Biochemist: What is the target, and where does the binder sit?

Structural biologist: It is the pilus assembly protein PilZ from Pseudomonadota, or possibly one domain of it. A 92-residue minibinder lays its third and fourth helices across the target's strands and neighbouring loops.

Biochemist: Here is the target sequence: MKGALFTAEVEPALANAQGRFPRPRPETAAMRRVCAVRGLTRNVLTLDTFVPLRTGTMLWLTLPGIAPTLGSVIWAEDLSAGCLLGNPLSRDQFDRLTKLSETSAAASAR

And the starting binder: QRRRLARIFRRVLRRLERGEVSPDEAAEELKRRFLEPVSDLESLLARAKIFNDLFLSYEASFSNPAVLDRFLQHYLRRARRHYRRLRRRRRQ

What are the comparisons based on?

Structural biologist: Structures and outcomes alike come from computational prediction, with nothing measured in an assay. Each trial is compared with the baseline, the best design so far.

Biochemist: What does the binder mutation L56Y do in helix 3?

Structural biologist: The modelled interaction gets much weaker. Leucine lies against the target's E9, R32 and V34, whereas the tyrosine variant cannot be placed reliably. The ring may be too bulky for that spot.

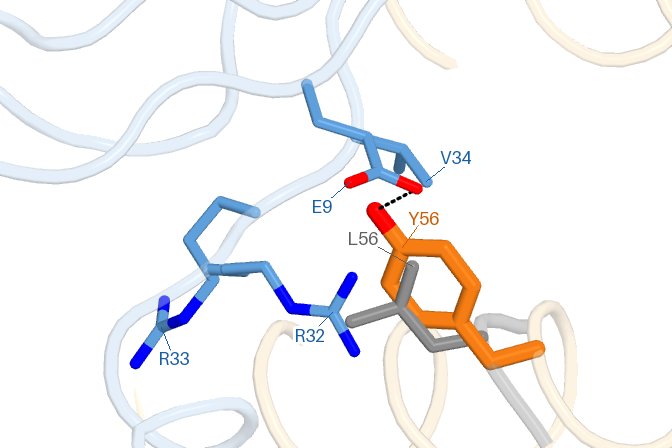
L56Y beside target E9, R32, R33 and V34, with the old side chain gray, the new one orange and target residues blue. Here and below, any dashes link polar atoms that lie close in one sampled model; the text goes by what most predictions agree on, which may be fewer bonds.

Biochemist: And D69F with L72I, in helix 4?

Structural biologist: Together they are expected to hurt. Phenylalanine spreads along target residues A4 to T7 but gives up the aspartate's hydrogen bond to T7. Isoleucine keeps only target F50, where leucine also reaches T7 and V34. Either loss could be responsible.

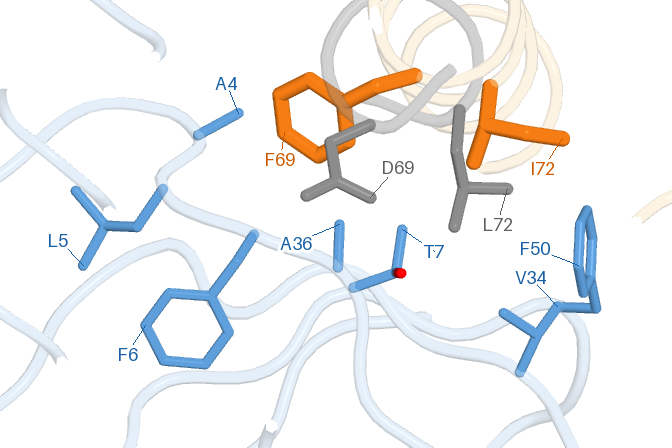
D69F and L72I with target A4 to T7, V34 and F50.

Biochemist: What about L45V, in helix 3?

Structural biologist: That is expected to be a weaker binder. Valine retains leucine's contact with target P52 and adds V51, but binder K49 no longer rests on target R33, nor binder D69 on target F6 and T7. The shorter, branched side chain may alter how the helices settle.

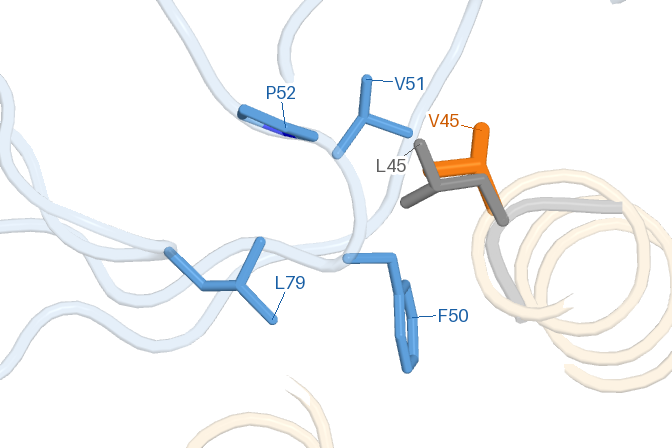
L45V near target F50, V51, P52 and L79.

Biochemist: How does L76N fare in helix 4?

Structural biologist: It is expected to hurt badly. Leucine covers target C35, A36, D48 and F50, and with asparagine no dependable arrangement emerges. A polar amide is probably a poor substitute on this largely nonpolar patch.

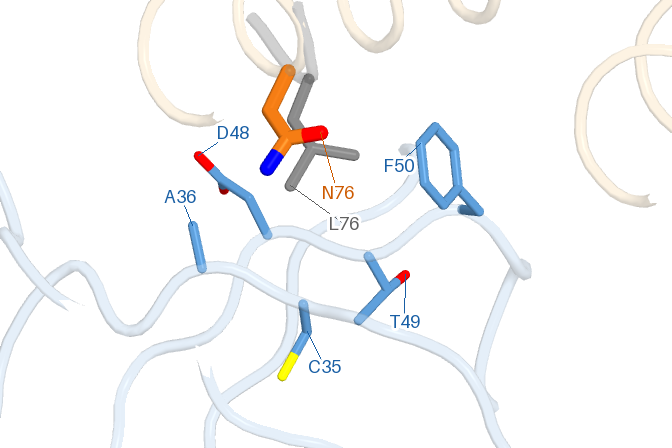
L76N laid onto the baseline pose, with target C35, A36, D48 and F50.

Biochemist: What happens with L56E?

Structural biologist: The predicted interaction becomes far weaker, and the binder's placement is uncertain. Leucine's neighbours on the target include E9 and V34, so glutamate would plausibly repel the first and offer less hydrophobic surface to the second, despite the positive R32 nearby.

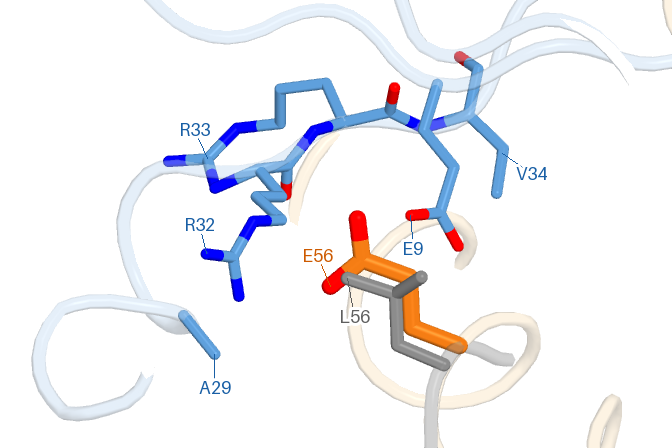
L56E with target E9, R32, R33 and V34.

Biochemist: And the helix 4 pair A66E and L72M?

Structural biologist: The modelled interaction weakens. Alanine sits against target S104, while glutamate only grazes T103 and A107. Methionine preserves leucine's contacts with target T7, V34 and F50. Elsewhere, binder D69 loses its packing against target F6, and binder R80 against target D78. The trial cannot separate the two mutations.

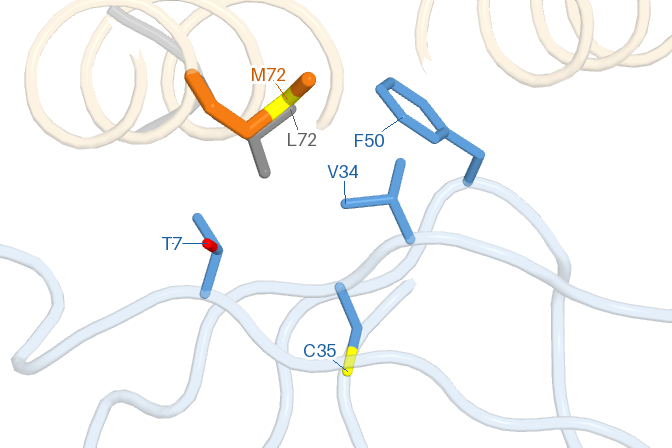
L72M among target T7, V34, C35 and F50.

Biochemist: What does Y83Q do, further along helix 4?

Structural biologist: It is expected to make a much weaker binder. Tyrosine leans on the target loop at D78 and L79, and the glutamine variant has no trustworthy docked position. That loop may need the broad face of a ring.

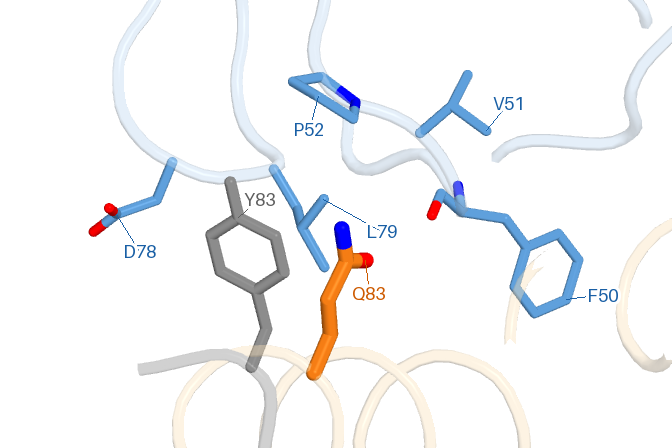
Y83Q near target F50, P52, D78 and L79.

Biochemist: How about L76K together with R87L?

Structural biologist: The pair is expected to hurt greatly. In the baseline, L76 occupies the patch around target A36 and F50, and R87 forms a salt bridge with target D78. The variant cannot be positioned with confidence. Burying a charge, removing the bridge, or both could explain it.

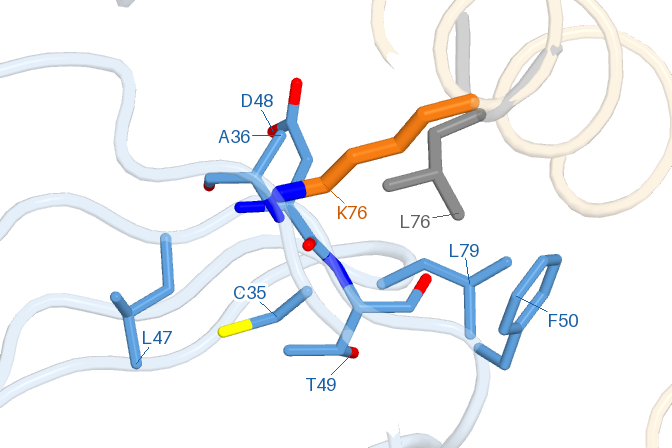
L76K superimposed on the baseline pose, with target C35, A36, D48 and F50.

Biochemist: What comes of F55L, in helix 3?

Structural biologist: A weaker modelled interaction. Like phenylalanine, leucine touches target V34, and it adds F50. However, binder K49, D69 and L72 lose their packing against target R33, T7 and V34, respectively. The ring may support the fit of the surrounding interface.

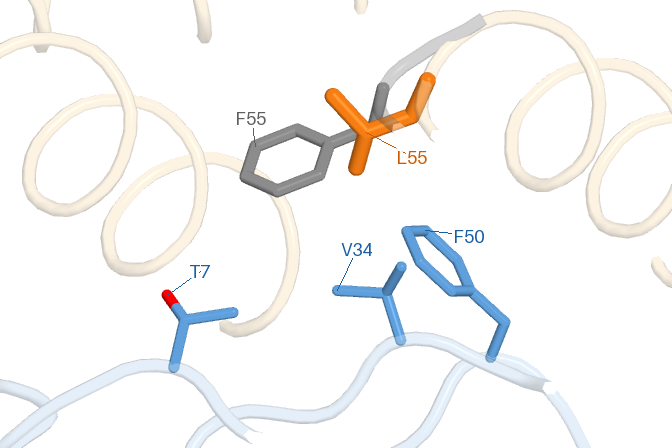
F55L beside target T7, V34 and F50.

Biochemist: And L56N?

Structural biologist: This is expected to hurt, though less than tyrosine or glutamate. Asparagine only brushes target E9 and V34 and lacks leucine's contact with R32, while binder K49 comes off target R33. Being neutral and near leucine's size may limit the damage.

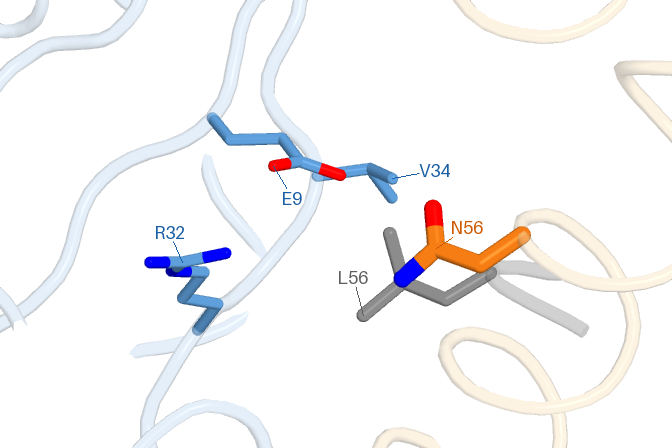
L56N with target E9, R32 and V34.

Biochemist: What about combining L45R and R80Y?

Structural biologist: The modelled interaction gets far weaker. L45 normally meets target P52, while R80 in helix 4 makes a salt bridge to target D48 and a hydrogen bond to S80. The variant yields no reliable complex. Tyrosine cannot replace that charge pair, and arginine may suit the proline poorly, but neither mutation is tested alone.

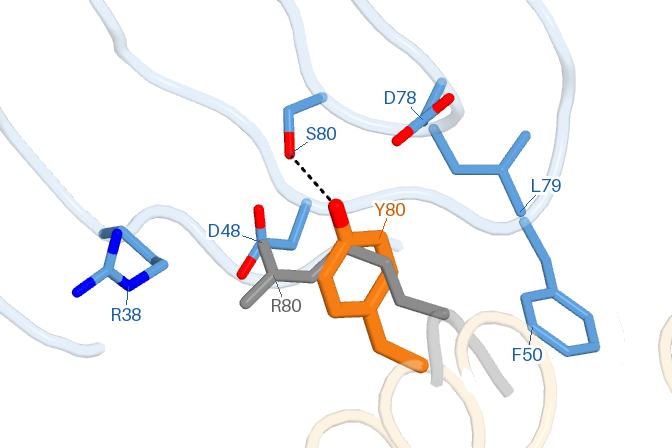
R80Y near target R38, D48, D78 and S80.

Biochemist: How does D69A turn out?

Structural biologist: Predicted binding is about the same, so the baseline stays. Aspartate's contacts with target F6 and T7 give way to alanine's with G3 and A4, and the binder shifts. Its S61 gains a backbone hydrogen bond to target T7, and its F62 meets target E9 and P64. Its L45 and K49 leave target P52 and R33, and its E59 escapes the like charge of target E9. The gains and losses may cancel.

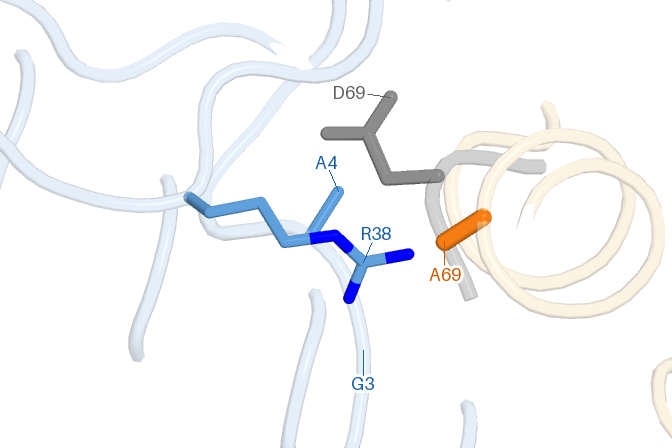
D69A with the old binder laid onto the new pose, beside target G3, A4 and R38.

Biochemist: What does N52L do in helix 3?

Structural biologist: It is expected to hurt severely. Asparagine hydrogen-bonds to the target backbone at R32 and V34 and rests against R33. Leucine is similar in size, but its side chain cannot make those bonds, which probably explains why no convincing placement appears.

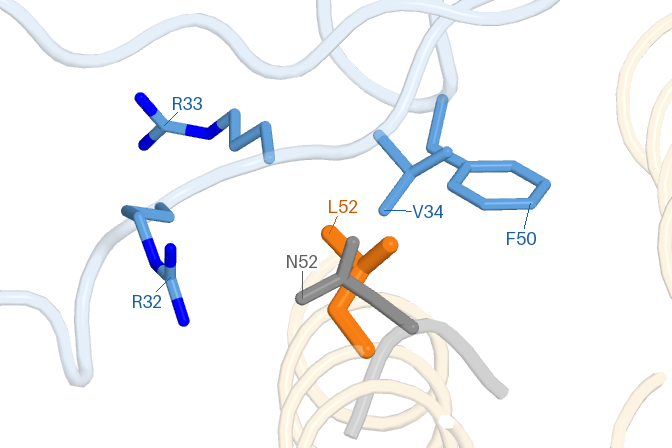
N52L alongside target R32, R33, V34 and F50.

Biochemist: And F55V with Y83F?

Structural biologist: That combination is expected to be a far weaker binder, and its contacts are too uncertain to describe. It shrinks the side chain facing target V34 and removes the hydroxyl from the ring at target D78 and L79. Since F55L is also unfavorable, valine is a plausible cause, but the hydroxyl could matter too.

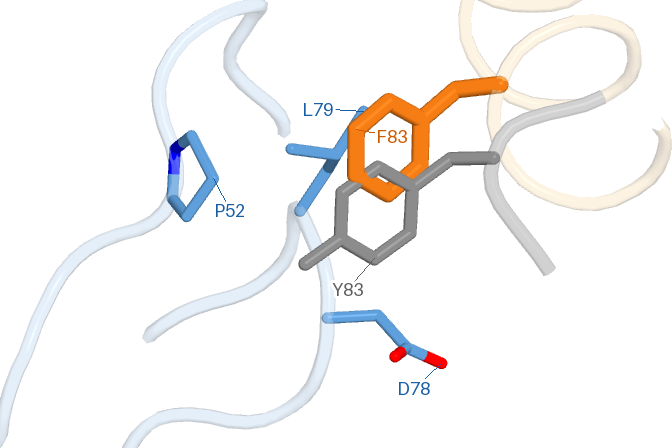
Y83F near target P52, D78 and L79.

Biochemist: What about Y75W, in helix 4?

Structural biologist: The interaction is predicted to weaken. Tyrosine touches target F50, whereas tryptophan finds no consistent partner, perhaps because its larger ring fits poorly. Binder Q73 also trades target L5 for A4.

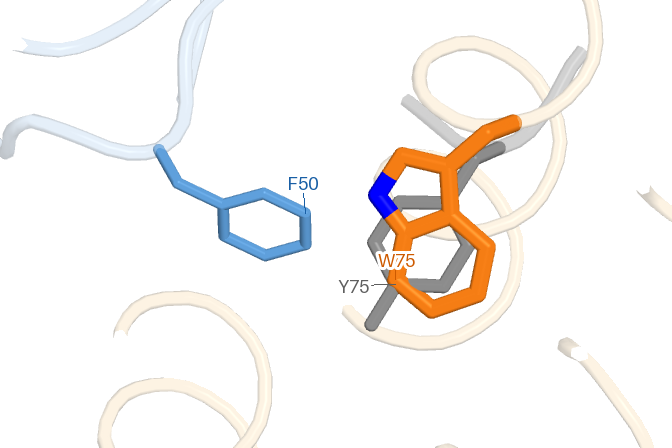
Y75W with target F50.

Biochemist: What happens with Q73A, in the same helix?

Structural biologist: The modelled interaction gets much stronger, and this becomes the baseline. Glutamine lies against target L5 and A36, while alanine touches A4. Binder D69 and R80 lose packing against target T7 and D78, respectively, so the contacts alone do not explain the gain. Alanine may relieve crowding, avoid burying an amide or stabilize the helix.

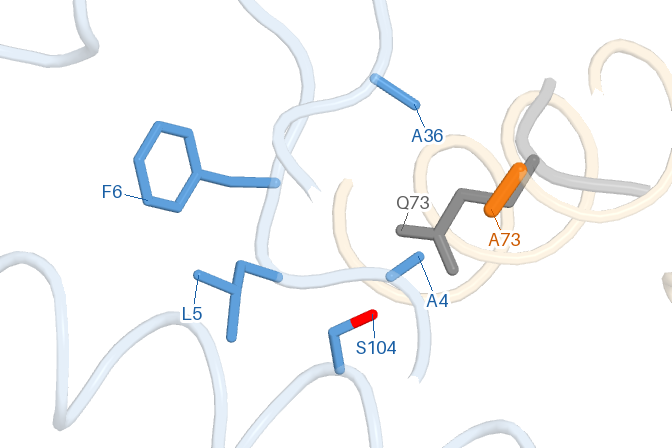
Q73A among target A4, L5, F6 and A36.

Biochemist: With Q73A carried forward, how does L56F fare?

Structural biologist: It is expected to be a much weaker binder. Leucine here contacts target E9 and V34. Phenylalanine adds R32 and R33, but binder N52 and L72 both lose target F50. As with tyrosine, the ring seems too large, gaining local contact at the expense of the wider fit.

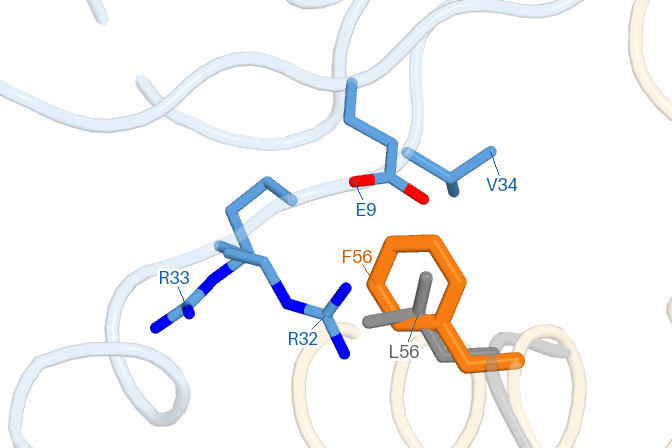
L56F beside target E9, R32, R33 and V34.

Biochemist: And R77E with R87K, in helix 4?

Structural biologist: They are expected to help, and both join the baseline. Binder position 77 has no persistent target contact before or after, and lysine keeps arginine's salt bridge to target D78, so the contacts offer no clear reason. Glutamate might ease repulsion within this arginine-rich helix, but neither mutation can take the credit alone.

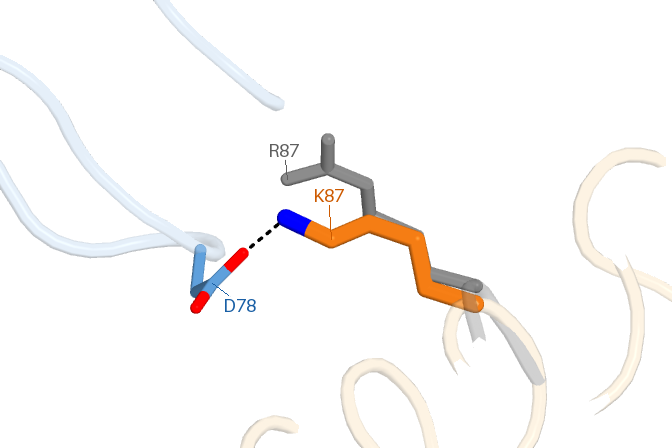
R87K with target D78.

Biochemist: Which design comes out best overall?

Structural biologist: The one carrying Q73A, R77E and R87K. Its interface is confidently predicted, and it is expected to be a much stronger binder than the starting design.

Its sequence is: QRRRLARIFRRVLRRLERGEVSPDEAAEELKRRFLEPVSDLESLLARAKIFNDLFLSYEASFSNPAVLDRFLAHYLERARRHYRRLKRRRRQ

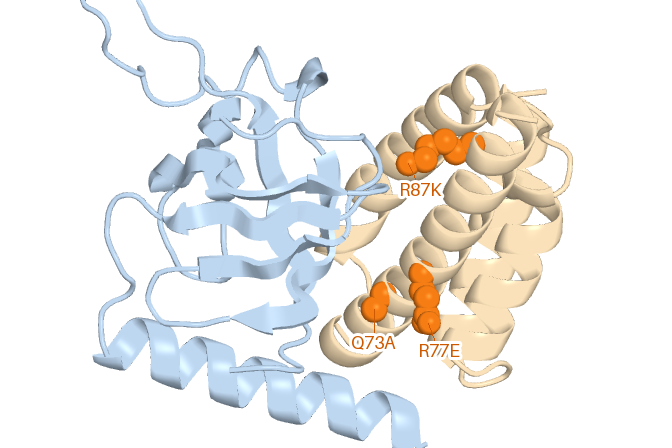
The whole final complex, with the target pale blue, the binder pale orange and the side chains of Q73A, R77E and R87K as orange spheres.

Biochemist: So what does this target want from a binder?

Structural biologist: The predictions favor hydrophobic cover over target V34, A36 and F50, supplied by binder F55, L72, Y75 and L76, with L45 on target P52 and Y83 on the target's D78 and L79 loop. Binder position 52 calls for an amide that can bond to the target backbone, 56 prefers leucine among the residues tried, and 73 does better with a small alanine than with glutamine. Positive side chains at binder 80, 84 and 87 pair with target D48 and D78, although no trial isolates their contributions.

The predictions argue against rings or polar groups at binder 56, polar residues at 76, leucine at 52 and glutamine at 83, as well as shrinking 45 or 55 or enlarging 75. An extra local contact appears to be a poor trade when it unsettles the rest of the two helices.